# Side-chain changes in an antibody Fv against the bacterial UPF0102 protein HNR45_000256

Target, UPF0102 protein HNR45_000256: MSRHNDLGAEGEALAASYLETQGYCIQARNFRSGKGEIDIIASDGDTIVFVEVKTRSTARFGLPREAVTPFKQNMLRKTAMAYLVQLSKEIPCRFDVVEIQIHANGTYQLNQLKNAF

Starting Fv: VH: QVQLVQSGAEVKKPGSSVKVSCKASGYGFDFSTFSWVRQAPGQGLEYLGYIVPIIDKTNYNEKFKGRVTITADKSTSTAYMELSSLRSEDTAVYYCARFPNMVQGGKPENVWGQGTMVTVSS VL: DVVMTQSPLSLPVTLGQPASISCRSSQSLQDDDGDNYLNWFQQRPGQSPRRLIYKASNRASGVPDRFSGSGSGTDFTLKISRVEAEDVGVYYCMQLFTLPLTFGQGTKLEIK

Backbone model:
């Protein structure tokens, strides 16, 4: 899509790049099925990792850091299942959250929460 | 371990352009943020803009809108700053600076290039 | 733009004595996590700037422990507990809270 100043798109690009430095292989980005979307799908060795990316800016008095709601978790699980049925084999999987805070000078801090739900 | 080596001094005529290079050694060029700052003789520091090479994101100080272009070449680990329509008041030392990302329990490192003197004279 | 005001602009100090530099911002530099986006830089004569302090109070790697930073919100201080000959130079505060990034005017530290 466009390279507009979308904070979410910036965060997803940073998250994907970070995961690659950690040895993950990116399998898909913005995978959609029905009404659901998964930001990043990666492999960590033999495990498929479904990643939700949450991005905020330090230059704003922002909303409190929020957990992924039970409703969002269920949507992500359904969307992940749609991805998994496309594979010919059973593969271990997990759900991670990558939190990113982007600073005014263009630097950022990133935290990966493994097995977040 | 990261070093930033800038291109050499330049003498320019008013109305021309200058492009200063900043070559990074060590790991992490793509994931770093590179800022450009200048200092006129005997004066303080002034922010020009930055680039984040991995996502090709830039920001420019509005004071220089339309005259500054910041780019990066990931294959050579080199950032560039180009200033066009030069005037005598653009005479300054131009610095690149690397700011680290993804701080994980350690102290972040900030590294500056040696500076590039740009002299604009008629 | 956030205005950064340093005081004093010229600071003659006797070797071995303490030094203190003030920096005030025209708006708060504190985020909702409580971090203050204020750096201190040292520029020795003929050299590039070197970061001394980040996030108002954290000493950068390789910086002697005689340098310390304090303050929050709009008021910040850099202290040198015992000035040494190598400390001669200009000291700048810089805010990184909002764009454009802005610096204080500089404080020239000299040995009397």
């Amino acid at each position: 899509m466009s390279r507009h100043n979308d904070l979410g798109a910036e965060g997803e690009a940073l998250a994907a790049s970070y995961l690659e430095t950690q040895g993950y292989c990116i399998q898909a980005r913005n995978f959609r099925s029905g009404k659901g979307e998964i930001d990043i799908i990666a492999s960590d060795g033999d495990t498929i990792v479904f990643v939700e990316v949450k991005t905020r800016s330090t230059a704003r008095f922002g909303l409190p850091r929020e957990a992924v709601t039970p409703f969002k978790q269920n949507m992500l699980r359904k969307t992940a299942m749609a991805y998994l049925v496309q594979l010919s084999k059973e593969i271990p999987c997990r759900f991670d959250v990558v939190e990113i805070q982007i600073h005014a000078n263009g630097t950022y801090q990133l935290n990966q929460l493994k097995n977040a739900f | 371990q990261v070093q930033l080596v800038q291109s050499g001094a330049e003498v320019k005529k008013p109305g021309s352009s200058v492009k200063v290079s900043c070559k990074a050694s060590g790991y992490g060029f793509d994931f770093s943020t590179f800022s450009w700052v200048r200092q006129a003789p005997g004066q303080g520091l002034e922010y020009l803009g930055y680039i984040v090479p991995i996502i090709d994101k830039t920001n420019y100080n509005e004071k220089f809108k339309g005259r500054v272009t910041i780019t990066a070449d990931k294959s050579t680990s080199t950032a560039y700053m180009e200033l066009s329509s030069l005037r005598s008041e653009d005479t300054a030392v131009y610095y690149c600076a690397r700011f680290p990302n993804m701080v994980q329990g350690g102290k972040p490192e900030n590294v500056w290039g040696q500076g590039t003197m740009v002299t604009v004279s008629s | 733009d956030v205005v950064m005001t340093q005081s004093p602009l010229s600071l003659p100090v006797t070797l071995g004595q303490p030094a203190s530099i003030s920096c005030r911002s025209s708006q708060s530099l504190q985020d909702d996590d409580g971090d203050n986006y204020l750096n201190w830089f040292q520029q020795r004569p003929g050299q590039s700037p070197r970061r001394l302090i980040y996030k108002a109070s954290n000493r950068a790697s390789g910086v002697p422990d005689r340098f310390s930073g304090s303050g929050s919100g709009t008021d910040f201080t850099l202290k040198i507990s015992r000035v040494e000959a190598e400390d001669v130079g200009v000291y700048y505060c810089m805010q990184l809270f909002t764009l454009p990034l802005t610096f204080g005017q500089g404080t020239k530290l000299e040995i009397k």

The site combined a helix face running from Glu10 to Thr21, a hairpin that turns at Ala104 and Asn105 and continues through Tyr108, and a patch around Arg56 and Thr58. VH covered the helix and much of the hairpin, while VL met the turn and the patch.

Binder residues carry a VH or VL label, and unlabelled residues belong to the target. Numbering is sequential along each chain. All structures and binding outcomes here were computed, and none came from an assay.

## 1. VH Met102→Gln

VH Met102, in CDR-H3, made a backbone-to-backbone hydrogen bond with Tyr108. Predictions for glutamine suggested better binding than the starting design.

Glutamine kept that bond, added another to the Leu110 backbone and lay against Gln109. It probably helped the loop pair along more of the target strand. The change was carried forward.

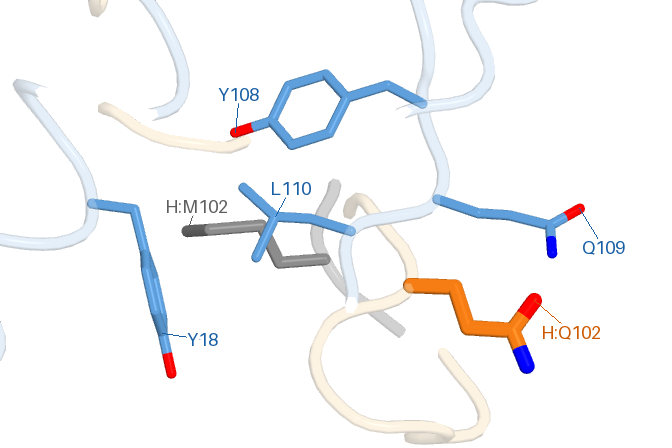
VH Met102→Gln, with the old side chain gray, the new one orange, and target Tyr108, Gln109 and Leu110 blue. The close-ups each come from a single predicted structure, whose polar contacts are dashed; some don't hold up in repeat predictions, and the text doesn't count them.

## 2. VL Phe97→Gln

VL Phe97, in CDR-L3, only grazed Thr58, Ala59 and Ala104. With glutamine, the binder was predicted to hold the target less firmly than the best design so far.

Only a faint contact with Ala104 remained. The ring may have supplied useful nonpolar cover or supported its own loop.

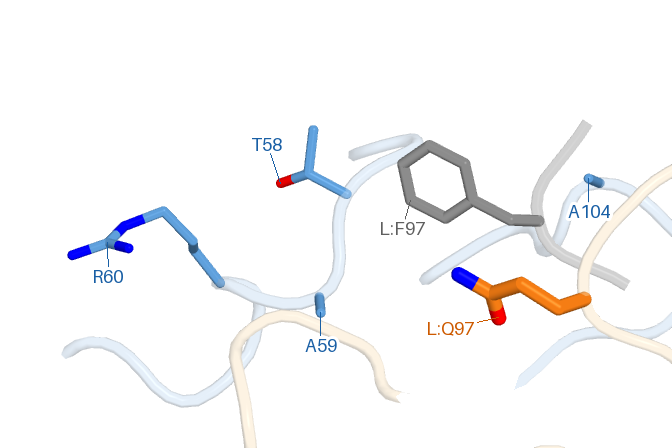
VL Phe97→Gln near Thr58, Ala59 and Ala104.

## 3. VH Ile55→Lys

VH Ile55, in CDR-H2, rested on Glu10, Ala13 and Leu14 of the helix. Against the best design so far, predicted binding with lysine was far weaker.

The complex could not be placed reliably, leaving the new contacts unknown. Despite the nearby Glu10, burying a charge against Ala13 and Leu14 was probably costly.

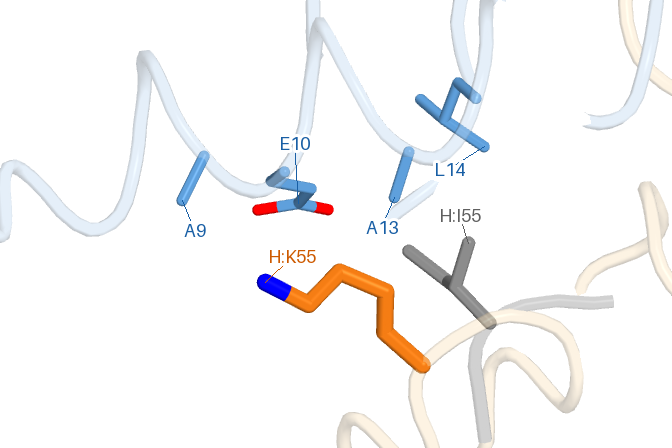
VH Ile55→Lys with Glu10, Ala13 and Leu14.

## 4. VL Phe97→His

Histidine replaced the VL Phe97 ring that skimmed Thr58, Ala59 and Ala104. Affinity was expected to decrease relative to the best design so far.

Histidine brushed only Ala104, although VL Tyr37 gained a hydrogen bond to His103. Both polar replacements fell short, suggesting that phenylalanine's size or hydrophobicity mattered more than simply having a ring.

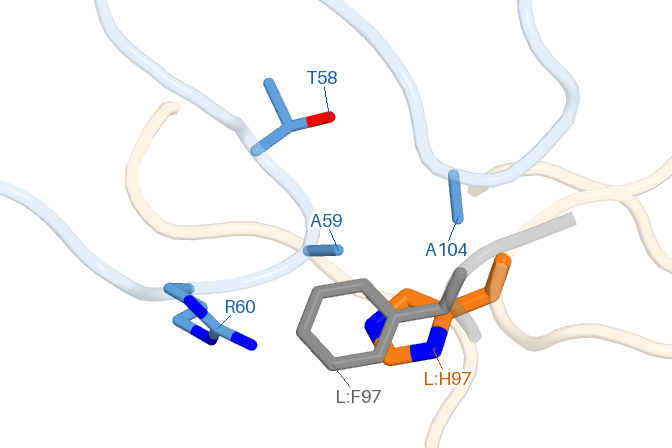
VL Phe97→His beside Thr58, Ala59 and Ala104.

## 5. VL Tyr37→Ala

VL Tyr37, in CDR-L1, leaned on Thr58 and His103. In the modelled complex, the alanine variant bound about as favorably as the best design so far.

Alanine made no lasting contact, while VL Asp33 gained a hydrogen bond to Gln101. Either that compensated or the tyrosine had contributed little. Tyrosine was retained.

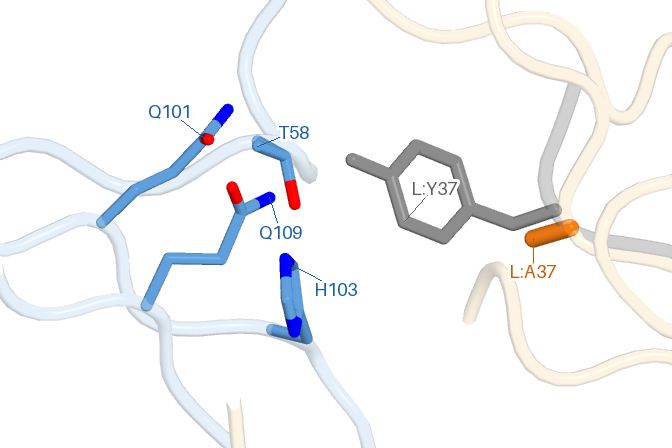
VL Tyr37→Ala near Thr58, Gln101 and His103.

## 6. VH Asn101→Tyr + VH Gln104→Leu

In CDR-H3, VH Asn101 touched Thr107 and Tyr108 and hydrogen-bonded to the latter's backbone. VH Gln104 bonded to the backbones of Leu110 and Gln112 and lay against Asn111 and Gln112. Computed binding strength for this variant was far lower than for the best design so far.

No dependable pose emerged. Crowding by tyrosine or the loss of glutamine's amide could have disrupted strand pairing, but this variant could not separate the two.

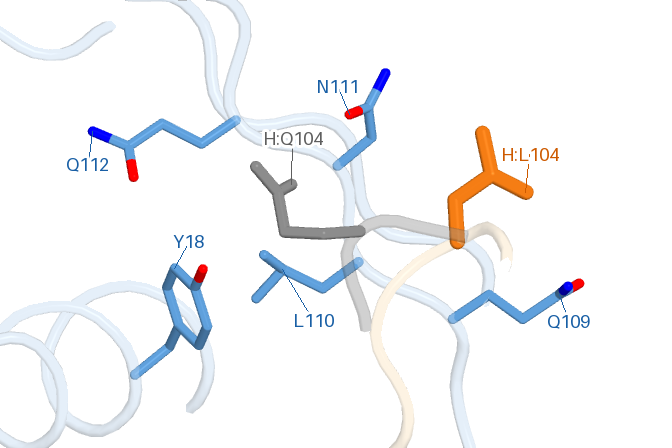
VH Gln104→Leu with Leu110, Asn111 and Gln112.

## 7. VH Ile54→Leu + VH Asn101→Ser

VH Ile54, in CDR-H2, touched Ser17, while VH Asn101 met Thr107 and bonded to the Tyr108 backbone. Evaluating the pair suggested better predicted binding than the best design so far.

Leucine still touched Ser17, and serine kept the Tyr108 bond and packing while releasing Thr107. VH Thr33 traded packing against Thr107 for a hydrogen bond to its backbone, VH Tyr50 bonded to the Ala104 backbone, and VH Phe31 left Ser17. The smaller serine may have let the hairpin settle closer, though neither change was tested alone. Both were carried forward.

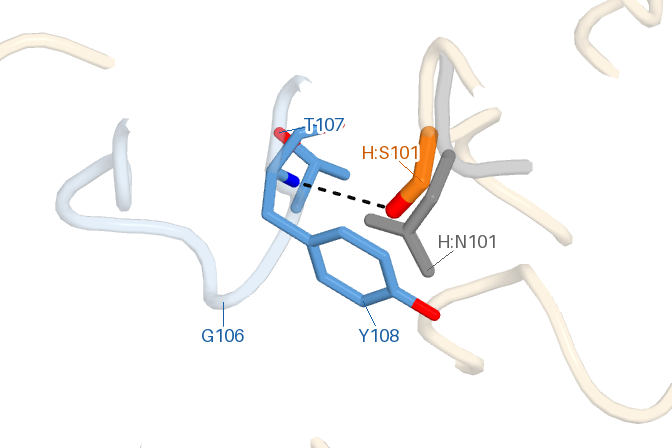
VH Asn101→Ser beside Gly106, Thr107 and Tyr108.

## 8. VL Asp32→Ala

VL Asp32, in CDR-L1, sat against Phe61. With alanine, the modelled binder held the target about as firmly as the best design so far.

Alanine only skimmed Gly62 and Leu63, so the carboxylate and its Phe61 contact seemed dispensable. The change was not kept.

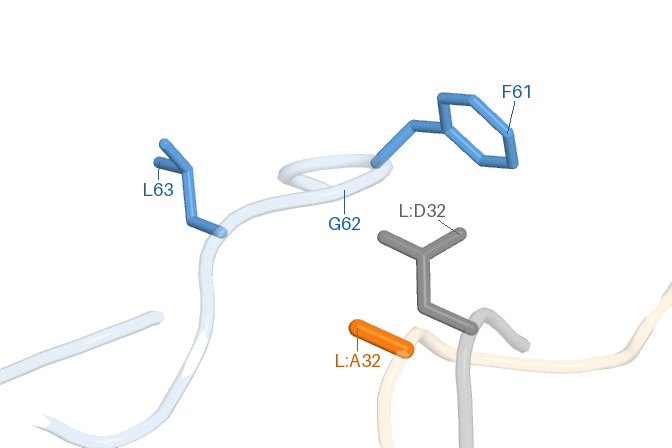
VL Asp32→Ala near Phe61, Gly62 and Leu63.

## 9. VH Thr33→Asn

VH Thr33, in CDR-H1, rested on Gly106 and hydrogen-bonded to the backbones of Gly106 and Thr107. Compared with the best design so far, asparagine gave weaker predicted binding.

It bonded to the Asn105 backbone instead and touched Thr107, while the Leu14 contact passed from VH Ile55 to VH Leu54. Threonine's shorter reach probably matched the hairpin backbone better.

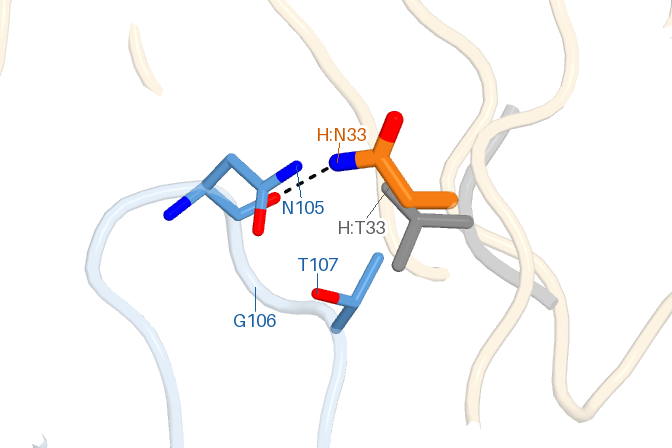
VH Thr33→Asn with Asn105, Gly106 and Thr107.

## 10. VH Gln104→Leu + VL Asp32→Tyr

VH Gln104 ran along Leu110, Asn111 and Gln112, and VL Asp32 touched Phe61. With both changed, affinity was expected to fall below that of the best design so far.

Tyrosine lay against Arg60 and Phe61, but leucine had no persistent target contact. Losing the strand hydrogen bonds was a plausible cause, although a penalty from tyrosine could not be excluded.

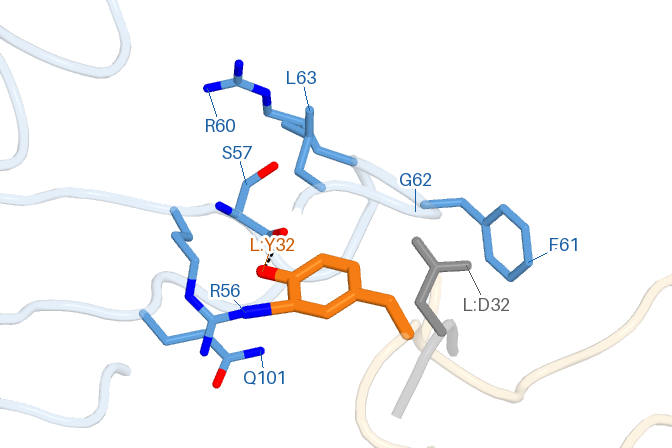
VL Asp32→Tyr near Arg56, Arg60 and Phe61.

## 11. VH Ile55→Val

VH Ile55 covered Glu10, Ala13 and Leu14. In the computed complex, the valine variant bound about as favorably as the best design so far.

Valine lost Glu10 but kept Ala13 and Leu14, and VL Phe97 picked up Phe61. Alongside the lysine result, this suggested that nonpolar cover of those two helix residues was what counted. Isoleucine stayed.

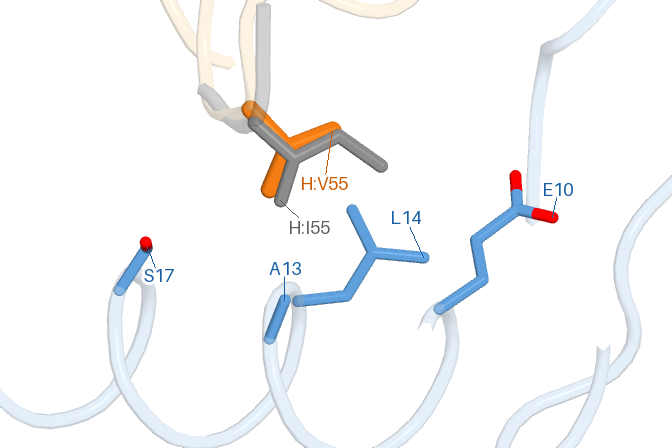
VH Ile55→Val beside Glu10, Ala13 and Leu14.

## 12. VH Tyr50→Trp

VH Tyr50, in CDR-H2, hydrogen-bonded to the Ala104 backbone and lay over Asn105 and Gly106. Predicted binding strength with tryptophan was lower than for the best design so far.

Tryptophan made the same contacts, while VH Val103 gained Leu110 and VL Leu101 gained Ala104. The contacts did not explain the decline.

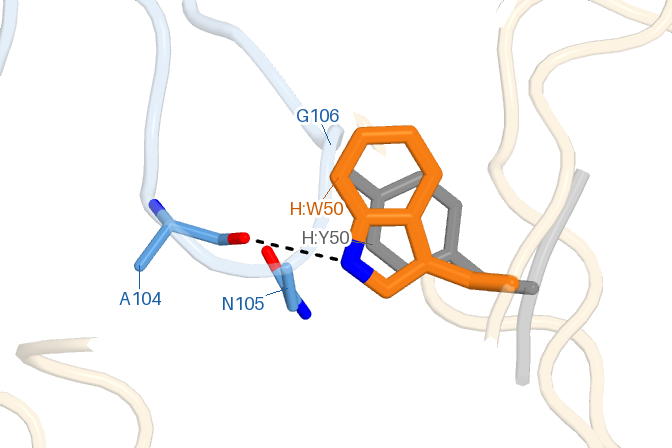
VH Tyr50→Trp with Ala104, Asn105 and Gly106.

## 13. VH Val103→Trp

VH Val103, in CDR-H3, touched Tyr18 on the helix. Predictions for tryptophan suggested poorer binding than the best design so far.

The indole reached both Tyr18 and Tyr108, but VH Phe31 exchanged Tyr18 for Ser17, and VH Ile55 lost Ala13 and Leu14. The added bulk probably disturbed how VH sat on the helix.

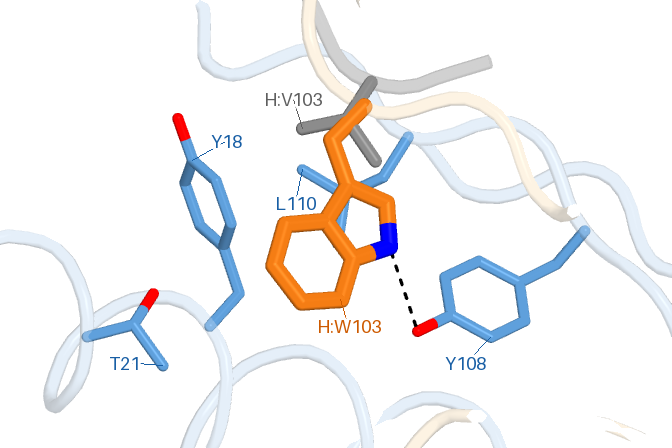
VH Val103→Trp near Tyr18, Thr21 and Tyr108.

## 14. VH Ser101→Val

VH Ser101 nestled against Tyr108 and hydrogen-bonded to its backbone. With valine, the binder was predicted to hold the target far less firmly than the best design so far.

Valine touched Tyr108 without the bond, and the bonds from VH Thr33 to Thr107 and VH Tyr50 to Ala104 also vanished. New packing of VH Leu54 on Leu14 and VH Phe99 on Thr107 did not compensate. A branched, nonpolar side chain probably left a backbone group unpartnered and displaced the hairpin.

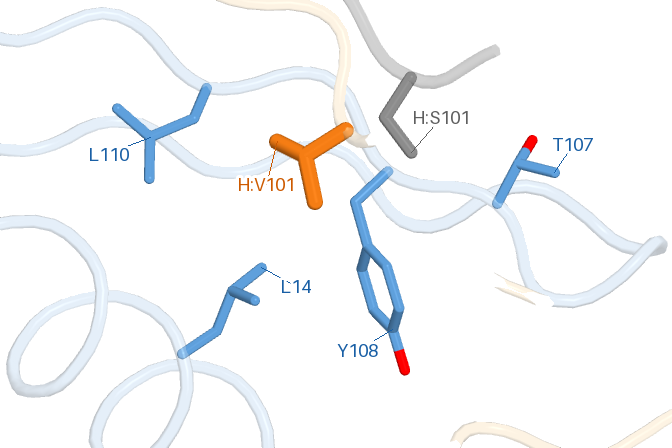
VH Ser101→Val beside Leu14, Thr107 and Tyr108.

## 15. VH Ser101→Tyr

Tyrosine replaced the small VH Ser101 that bonded to the Tyr108 backbone. Against the best design so far, computed binding was far weaker.

The pose was too uncertain to read contacts from. Tyrosine's hydroxyl probably sat too far out to replace serine's, on a ring too large to fit. This change alone could plausibly account for variant 6.

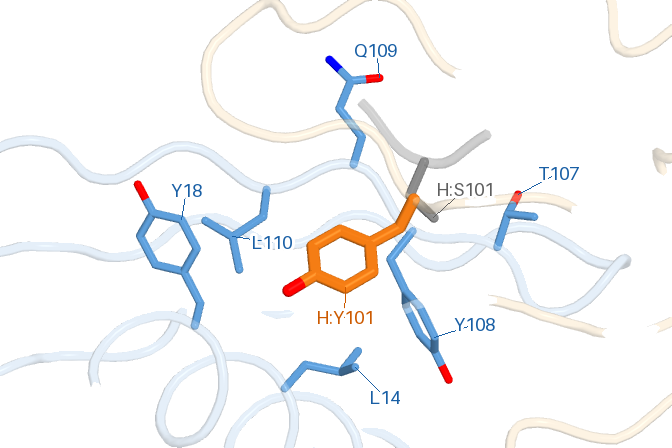
VH Ser101→Tyr with Thr107, Tyr108 and Gln109.

## 16. VH Val103→Ile

Isoleucine added one carbon to VH Val103, which rested on Tyr18. Affinity was expected to stay about level with the best design so far.

Isoleucine touched Tyr18 and Tyr108, and VL Tyr37 gained a hydrogen bond to Thr58. The position apparently had room for modest growth, though not for tryptophan. Valine was retained.

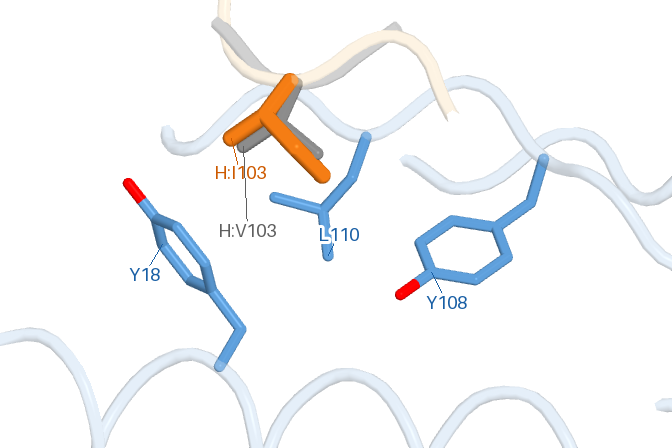
VH Val103→Ile near Tyr18, Tyr108 and Leu110.

## 17. VH Pro53→Val

VH Pro53, in CDR-H2, had no sustained contact with the target. In the modelled complex, the valine variant bound more favorably than the best design so far.

Valine also stayed clear of the target, but VH Val52 gained Tyr108, and VH Leu54 gained Leu14 and Tyr18. VH Thr33 lost its Thr107 bond and VL Leu99 left Ala104. Removing proline's backbone constraint probably let its hydrophobic neighbors fit more closely. The change was kept.

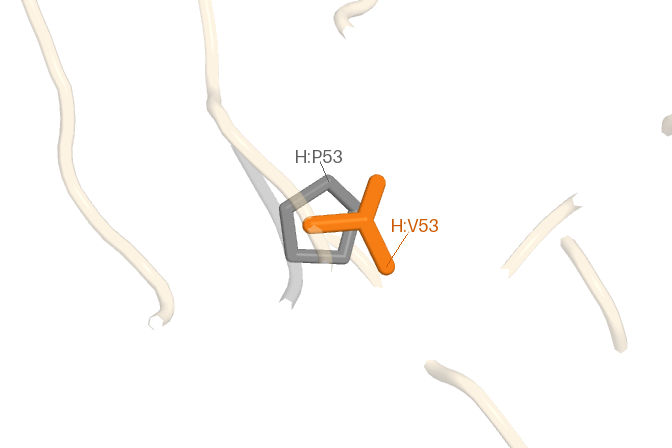
VH Pro53→Val, with no target residue close enough to be drawn.

## The best design and what the target wants

Variant 17 was the best overall, and its predicted binding was far better than that of the starting design. It carried VH Pro53→Val + VH Ile54→Leu + VH Asn101→Ser + VH Met102→Gln.

Final Fv: VH: QVQLVQSGAEVKKPGSSVKVSCKASGYGFDFSTFSWVRQAPGQGLEYLGYIVVLIDKTNYNEKFKGRVTITADKSTSTAYMELSSLRSEDTAVYYCARFPSQVQGGKPENVWGQGTMVTVSS VL: DVVMTQSPLSLPVTLGQPASISCRSSQSLQDDDGDNYLNWFQQRPGQSPRRLIYKASNRASGVPDRFSGSGSGTDFTLKISRVEAEDVGVYYCMQLFTLPLTFGQGTKLEIK

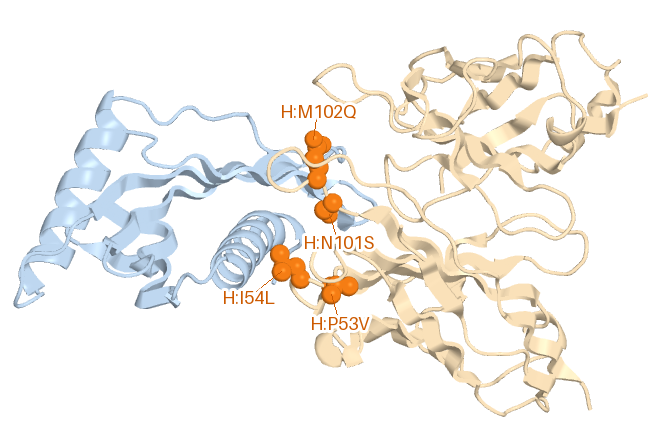
The final complex, with the target pale blue, the binder pale orange and the changed side chains as orange spheres.

Along the strand from Tyr108 to Gln112, the predictions favored hydrogen bonds to the target backbone. That meant a small polar serine at VH 101, glutamine at VH 102 and probably glutamine at VH 104. Around the hairpin turn, they preferred VH Thr33 and VH Tyr50 to the larger replacements tried.

On the helix, they favored medium-sized aliphatic residues: leucine at VH 54, and isoleucine or valine at VH 55 and VH 103, with valine at VH 53 apparently helping indirectly. The salt bridges from VH Lys57 to Glu10 and VL Asp33 to Arg56 were present in both the starting and final designs but went untested. VL 32 and VL 37 each tolerated alanine.

The predictions argued against lysine at VH 55, nonpolar or bulky residues at VH 101, tryptophan at VH 50 or VH 103, and polar replacements for VL Phe97.